# Side-chain requirements of an antibody Fv modelled against UPF0225 protein D779_2394

The target was the UPF0225 protein D779_2394 from Pseudomonadota. Its site consisted mainly of strands and loops, with a small contribution from a helix.

Target sequence: MPEPCPCGSGRPYPECCQPHIEGAARPRTAEELMRSRYTAYATHAIAYLSHSWHPDTRPSDLTPDRDLKWIGLKILSTEAGGPDDETGWVAFVARYKIGGRAHRLRERSRFVRHEGRWVYLDGEIEERHR

Starting Fv sequences: VH: QVQLQESGPGLVKPSETLSLTCTVSGFIDIFDRFHWVRQAPGKGLEWLGVIYVYIGTSYNTPFTSRLTISVDTSKNQFSLKLSSVTAADTAVYYCARQPSSSLVHWGQGTLVTVSS VL: EIVLTQSPDFQSVTPKEKVTITCRASQSISKQLHWYQQKPDQSPKLLIKHASELASGIPSRFSGSGSGTDFTLTINSLEAEDAATYYCQQTLSVLRTFGQGTKLEIK

Predicted complex (target, then binder):
């Protein structure tokens, strides 16, 4: 039985993010890229994270914490980022655990074309007051 | 609001390791980007590096062999260690937070003098 | 490395005048250029992000423009409190760089 995709799309993993992470198909939209990058974090697909990150903004030493566990994603909105666009924005809330405590990340991420493919460029983390 | 405060010794001897801590009054969360920037007396700003909390680091090229940036989220602190210092490392050291692509929140700065 | 060259290095200015500072990048950085103001003995303060977006709490007399390699910071009606050093910064590259600074002094 195929498991649901970690990105929360409601689709099975093999029909959602797995083809992107494994390189069988490119994300067609900024949202698809964003979902695939979330799933790559959740599944520890570091090579995909590096490949889908704009080379100018990617950390030189990309080593996500081994205790980091992603527990949910909700897409809030998109701006542009369609199949024919050159730039796109995706706002989302992601939930994660580290050190046994749950946390929320709210970000508006920017995506651009790099050599014809969507990549993550940068993002704005929304202010936290709790 | 996020507030940042540098702390550490103001005097370091040549060849030793400069250690500074930045205390954050707000949350430290994943993807938070914390930077160290320094300014030698009478000179411009020099970017040292950034930590993406729980994700990774990037260091300015001249410092890749001497610089370590780390975070301790249980203490709401991130740190700089700069090894093998010389008089050229005398500067005001700032920590800063990048909520997006620019440095919005800055500490007040702390002067570190490297002298015998 | 992306080098940012500011012009001028120093300018003596009169209140109420229009002041223009430029920043030129050694390669295209799109709009990933930010401006900071640093008053004597203070930390830098963000003025303009993404070439032209005014930061929160910054007076409207400040504006920015440009894309690619040529960028401009404009102060439309200078006030005495605007005497400071101004730095541009690029964030296109993971290796962030600052311009050398432009010092404005009041005549």
């Amino acid at each position: 039985m195929p498991e649901p995709c970690p990105c929360g799309s409601g689709r099975p993993y093999p029909e959602c993010c797995q083809p992107h992470i494994e390189g069988a198909a490119r994300p067609r939209t900024a949202e698809e890229l964003m979902r695939s990058r979330y799933t790559a974090y959740a599944t520890h697909a570091i090579a995909y994270l590096s490949h889908s990150w704009h080379p100018d903004t990617r950390p030189s030493d990309l080593t996500p914490d081994r205790d980091l566990k992603w527990i949910g994603l909700k897409i809030l909105s998109t701006e542009a980022g369609g199949p024919d666009d050159e730039t796109g924005w995706v706002a989302f809330v992601a939930r994660y655990k580290i050190g046994g405590r749950a946390h929320r990340l709210r970000e508006r991420s920017r995506f651009v074309r790099h050599e014809g493919r969507w990549v993550y460029l940068d993002g704005e983390i929304e202010e936290r007051h709790r | 609001q996020v507030q940042l405060q540098e702390s550490g010794p103001g005097l370091v001897k040549p060849s030793e390791t400069l250690s500074l801590t930045c205390t954050v009054s707000g949350f430290i969360d994943i993807f938070d980007r914390f930077h160290w920037v320094r300014q030698a007396p009478g000179k411009g700003l020099e970017w040292l590096g950034v930590i993406y909390v729980y994700i990774g680091t990037s260091y300015n090229t001249p410092f890749t062999s001497r610089l370590t940036i780390s975070v301790d989220t249980s203490k709401n602190q991130f740190s700089l260690k700069l090894s093998s210092v010389t008089a050229a490392d005398t500067a005001v050291y700032y920590c800063a937070r990048q909520p997006s692509s620019s440095l919005v929140h800055w500490g007040q700065g702390t002067l570190v003098t490297v002298s015998s | 490395e992306i080098v940012l060259t500011q012009s001028p290095d120093f300018q003596s200015v009169t209140p109420k005048e229009k002041v223009t500072i430029t920043c030129r990048a050694s390669q295209s950085i799109s709009k990933q250029l930010h401006w900071y103001q640093q008053k004597p003995d203070q930390s830098p303060k963000l003025l303009i992000k993404h070439a032209s977006e005014l930061a929160s709490g910054i007076p409207s007399r400040f504006s920015g423009s440009g894309s690619g390699t040529d960028f401009t910071l404009t102060i439309n009606s200078l006030e005495a409190e605007d005497a400071a050093t101004y730095y541009c910064q690029q964030t296109l590259s993971v290796l962030r760089t600052f311009g050398q600074g432009t010092k404005l002094e009041i005549k």

All structures were computed, and the effect of each replacement was judged from the predicted interface rather than measured. Binder residues carry the prefix H: (heavy chain) or L: (light chain), and target residues carry none. Numbering is sequential along each chain and follows no antibody convention.

## CDR-H2 and CDR-H3

In round 1, the H:Ile55Leu variant was predicted to bind worse than the starting design. In CDR-H2, H:Ile55 had packed against target Tyr41 and Trp53. Leucine kept the Tyr41 contact and a backbone hydrogen bond with Thr63 but exchanged Trp53 for Pro64, suggesting that side-chain shape mattered beyond hydrophobicity.

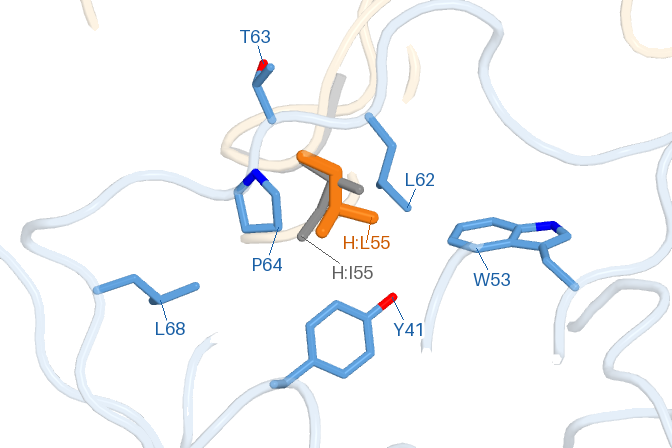
H:Ile55Leu is shown near target Tyr41, Trp53 and Pro64, with the old side chain gray, the new one orange and target residues blue. Dashes in these pictures mark polar contacts in a single prediction; some don't hold up in repeat predictions, and the text doesn't count them.

Following H:Pro99Arg in round 2, predicted binding was enhanced, and the replacement was kept. This CDR-H3 proline had formed a backbone hydrogen bond with target Ile125, whereas arginine only grazed Glu127. H:Arg33 also lost its bond to the Gly123 backbone. These contacts did not explain the gain, although a positive charge may have suited this acidic stretch.

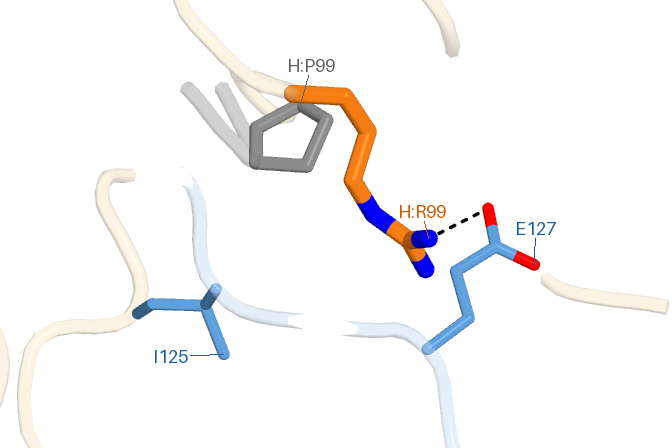
H:Pro99Arg is shown with target Ile125 and Glu127.

In round 3, H:Tyr54Lys was about neutral for predicted binding and was not adopted. Like the CDR-H2 tyrosine, lysine lay against target Asp65 and Ile98 and shared a backbone hydrogen bond with Asp65. It added a salt bridge to Asp65, whose benefit may have been offset by the loss of a hydrogen bond between H:Asp29 and Tyr96.

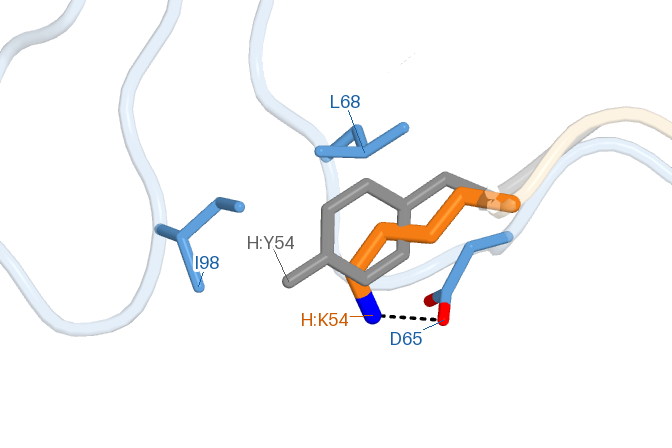
H:Tyr54Lys is shown with target Asp65, Leu68 and Ile98.

The round 4 variant, H:Tyr54Phe + H:Ile55Leu, was predicted to bind far worse than the best design so far. Both positions kept their contacts, while phenylalanine added target Leu68 and leucine added Leu62 and Pro64, so the contacts gave no clear reason. Leucine had been unfavorable alone, but the effect of removing the tyrosine hydroxyl was not isolated.

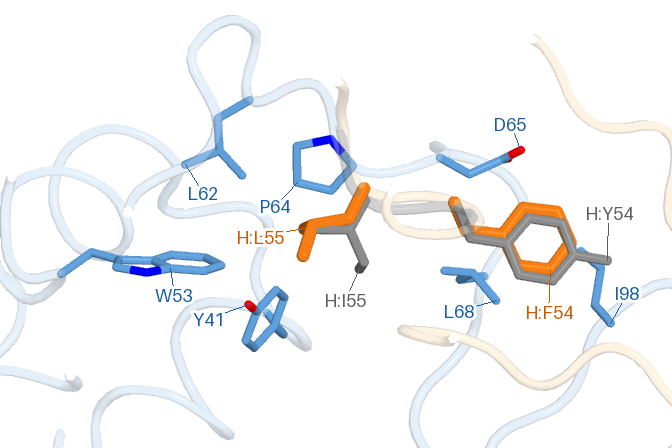
H:Tyr54Phe + H:Ile55Leu is shown with target Tyr41, Trp53, Asp65 and Ile98.

Following H:Tyr54Asp in round 5, predicted binding was greatly reduced. The variant could not be placed reliably on the target, leaving its contacts unknown. Because tyrosine had rested against Asp65 and Ile98, repulsion between the new carboxylate and Asp65 was a plausible cause.

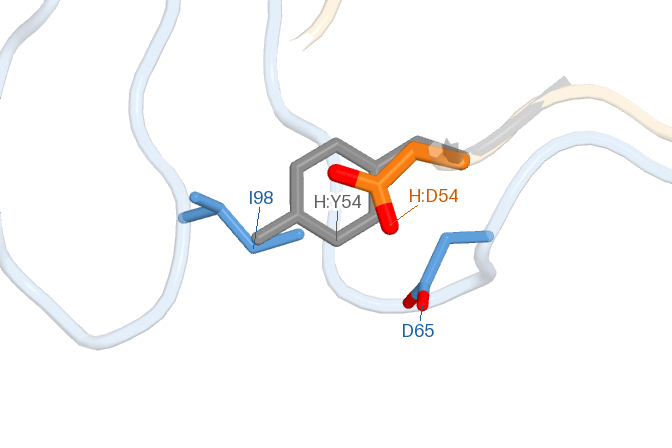
H:Tyr54Asp is laid onto the earlier design's pose beside target Asp65 and Ile98.

In round 6, H:Tyr52Phe + H:Ile55Val was strongly favorable for predicted binding, and both CDR-H2 replacements were carried forward. Phenylalanine gave up tyrosine's hydrogen bond to the target Thr57 backbone, kept Pro59 and gained Trp53. Valine retained Trp53 and the Thr63 backbone bond but lost Tyr41 in this model. Elsewhere, H:Ser58 gained a hydrogen bond to Ser60, and H:Asp29 lost its bond to Tyr96. The smaller, nonpolar pair may have fitted better around Trp53, although neither replacement could be credited alone.

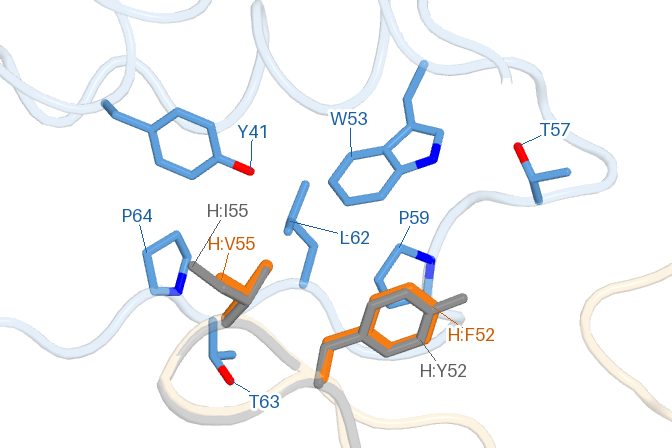
H:Tyr52Phe + H:Ile55Val is shown with target Tyr41, Trp53, Thr57 and Pro59.

The H:Tyr54Gly variant of round 7 was predicted to bind better and became the best design so far. Glycine gave up the packing against target Asp65 and Ile98 but preserved the backbone bond with Asp65. H:Arg33 gained a hydrogen bond to Tyr120, and H:Arg97 a salt bridge with Glu127. Removing the ring, or freeing the backbone, may have let the neighboring loops settle more favorably.

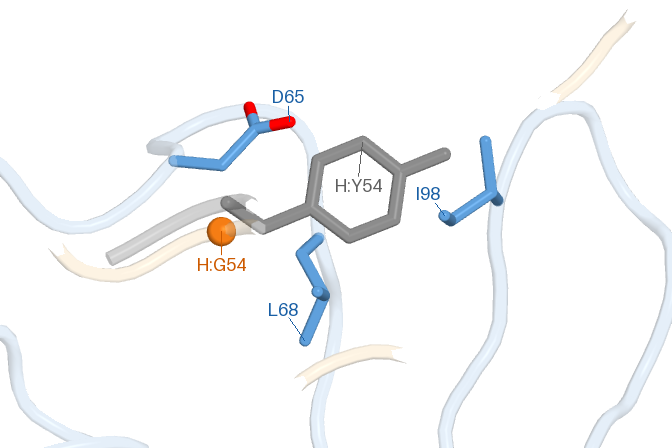
H:Tyr54Gly is shown with target Asp65, Leu68 and Ile98.

## CDR-H1 and CDR-L3

Following H:Phe31Gly in round 8, predicted binding was reduced. This CDR-H1 ring had sat among target Tyr41, Trp70, Leu105 and Ile125. Glycine only brushed Ile125, and H:Val55 lost a Tyr41 contact that it had regained in the best design so far. The replacement probably left a hydrophobic pocket unfilled.

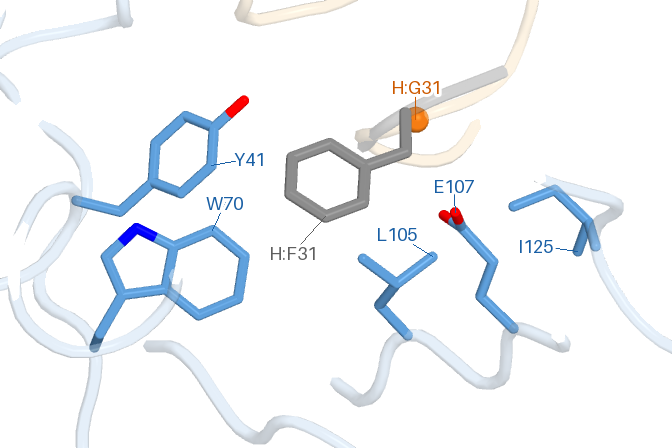
H:Phe31Gly is shown with target Tyr41, Trp70, Leu105 and Ile125.

In round 9, H:Ile30Pro + L:Ser93Ile was roughly neutral for predicted binding and was not retained. Proline met the same target residues as H:Ile30, namely Leu68, Trp70, Tyr96 and Leu105. In CDR-L3, isoleucine rested against Asp56, which serine had scarcely reached. Proline's nonpolar ring appeared to be an adequate substitute, although opposing effects of the two replacements could not be excluded.

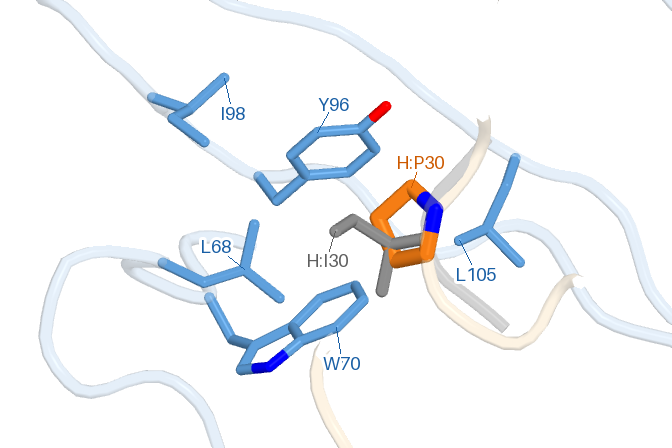
H:Ile30Pro is shown with target Leu68, Trp70, Tyr96 and Leu105.

The H:Phe31Tyr variant of round 10 was predicted to bind far worse. The ring kept target Leu105 and Ile125 but exchanged Tyr41 and Trp70 for Trp53, Glu107 and Tyr120. A hydroxyl needs room and is costly to bury without a partner, which may have driven the ring from its nonpolar seat.

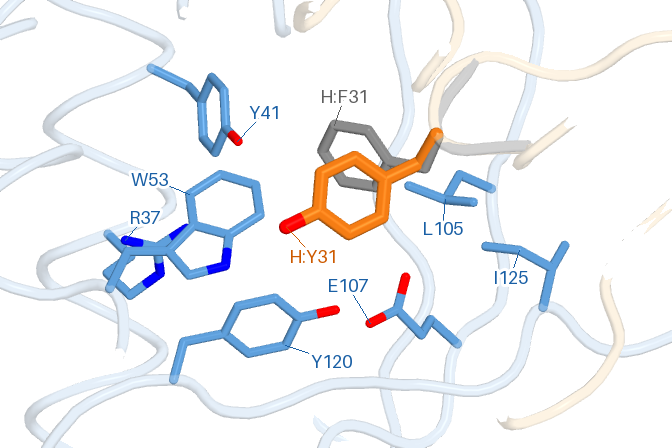
H:Phe31Tyr is shown with target Tyr41, Trp53, Glu107 and Tyr120.

Following H:Ile30Ser in round 11, predicted binding was sharply reduced. Serine kept only target Tyr96, losing Leu68, Trp70 and Leu105, and H:Val55 again lost Tyr41. A small polar side chain apparently could not cover the hydrophobic surface that both isoleucine and proline had reached.

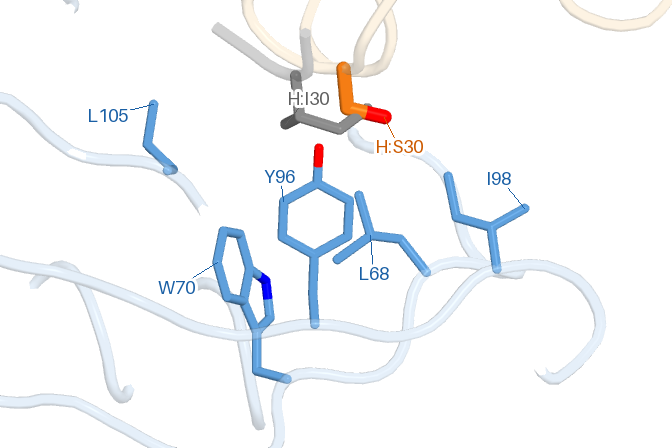
H:Ile30Ser is shown with target Leu68, Trp70, Tyr96 and Leu105.

## Loops around the hydrophobic patch

In round 12, H:Asp32Glu + H:Ser100Asp was unfavorable for predicted binding. H:Asp32 in CDR-H1 had lightly touched target Ile125, and glutamate made no consistent contact. H:Ser100 in CDR-H3 had hydrogen-bonded to Glu124; aspartate bonded to it through the backbone and lay against it, bringing two negative charges together. Repulsion was a likely contributor, but the replacements were not tested separately.

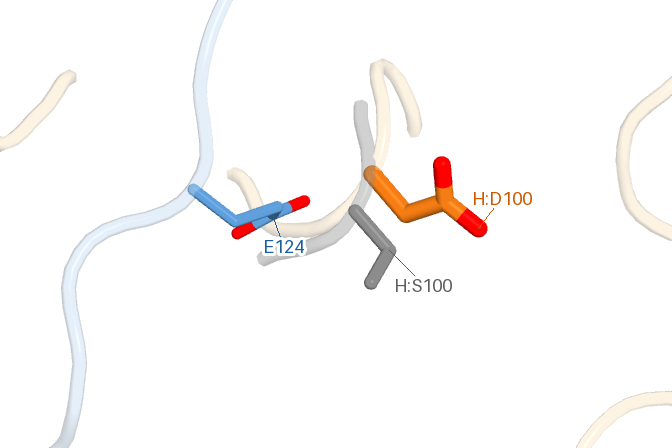
H:Ser100Asp is shown with target Glu124.

The round 13 variant, H:Phe52Trp + H:Gly54Arg, was predicted to bind worse. Tryptophan kept target Pro59 but lost Trp53. Arginine preserved the Asp65 backbone bond, lay against Asp65 and Ile98, and formed a salt bridge with Asp65. Elsewhere, H:Arg33 switched its hydrogen bond from Tyr120 to the Gly123 backbone, H:Val55 lost Tyr41, and H:Ser100 lost its bond to Glu124. Added bulk at either position may have shifted the loops enough to outweigh the salt bridge.

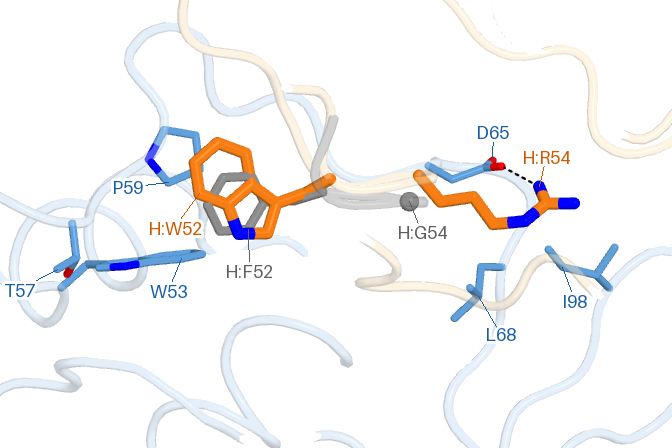
H:Phe52Trp + H:Gly54Arg is shown with target Trp53, Pro59, Asp65 and Ile98.

Following H:Gln98Glu in round 14, predicted binding was reduced. Neither side chain consistently reached the target from this CDR-H3 position, so direct contacts offered no explanation. The negative charge may have altered the loop or weakened its attraction to the acidic stretch it faced.

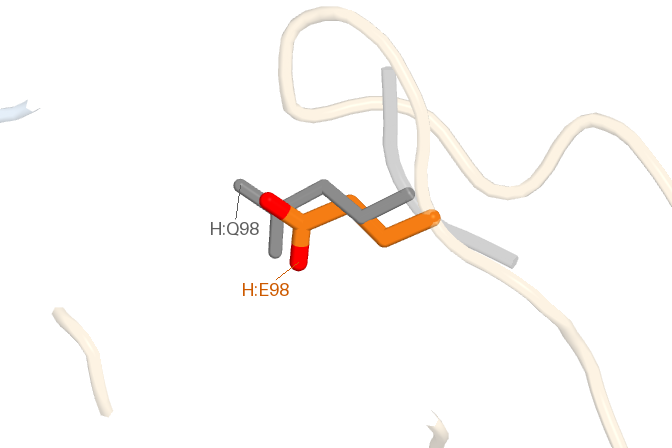
H:Gln98Glu is shown with no target residue close enough to be drawn.

In round 15, H:Gly54His + L:Leu92Gly was unfavorable for predicted binding. Histidine kept the backbone bond with target Asp65, added another hydrogen bond to it, and rested against Asp65 and Leu68. In CDR-L3, leucine had grazed Asp56 and Thr57, whereas glycine grazed only Asp56, and L:Val94 lost its packing against Thr57. Either renewed bulk in CDR-H2 or looser light-chain contact could have been responsible.

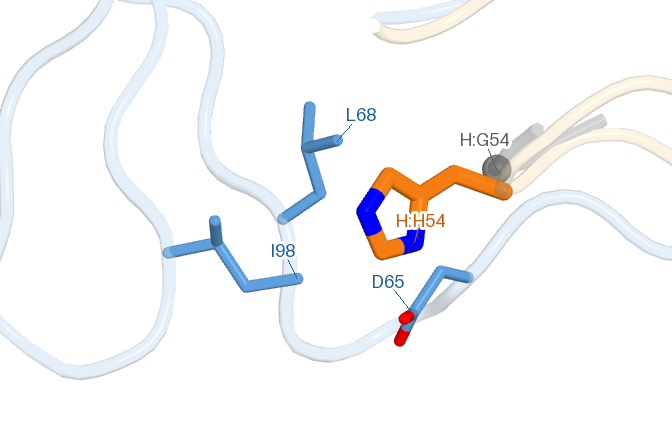
H:Gly54His is shown with target Asp65, Leu68 and Ile98.

## The whole interface

The best design overall was that of round 7, which carried H:Tyr52Phe + H:Tyr54Gly + H:Ile55Val + H:Pro99Arg with an unchanged light chain. It was predicted to bind far better than the starting design, and its interface was modelled with confidence.

Final Fv sequences: VH: QVQLQESGPGLVKPSETLSLTCTVSGFIDIFDRFHWVRQAPGKGLEWLGVIFVGVGTSYNTPFTSRLTISVDTSKNQFSLKLSSVTAADTAVYYCARQRSSSLVHWGQGTLVTVSS VL: EIVLTQSPDFQSVTPKEKVTITCRASQSISKQLHWYQQKPDQSPKLLIKHASELASGIPSRFSGSGSGTDFTLTINSLEAEDAATYYCQQTLSVLRTFGQGTKLEIK

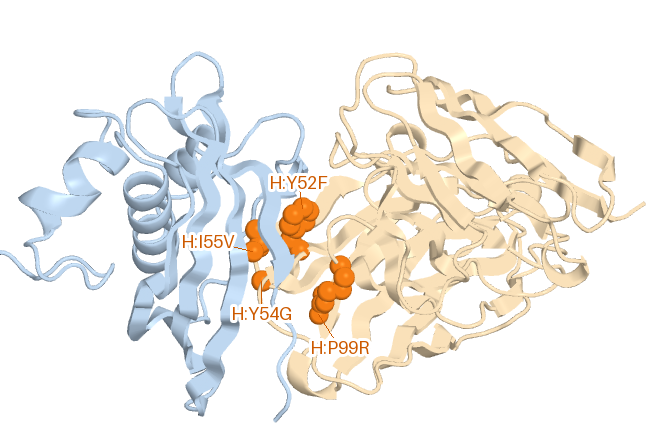
The final complex is shown with the target pale blue, the binder pale orange and the side chains that differ from the start as orange spheres.

The predictions favored nonpolar side chains on the target patch formed by Tyr41, Leu68, Trp70, Tyr96, Leu105 and Ile125. H:Ile30 and H:Phe31 covered this surface; serine at the first position and glycine or tyrosine at the second were disfavored. Around Trp53, H:Phe52 paired with the compact H:Val55 was preferred, whereas variants with H:Trp52 or H:Leu55 fared worse. Opposite Asp65, H:Gly54 did best, a salt bridge brought no evident net gain, and aspartate was strongly disfavored.

Backbone hydrogen bonds from CDR-H2 to Ser60, Asp61, Thr63 and Asp65, and from L:Val94 to Asp56, bordered this core. Facing Glu124 and Glu127, the predictions favored basic or neutral polar residues: in the final model, H:Arg97 and H:Arg99 both formed salt bridges with Glu127, and H:Ser100 hydrogen-bonded to Glu124. Overall, they favored filling the hydrophobic patch closely while avoiding extra bulk in CDR-H2 and added negative charge in CDR-H3.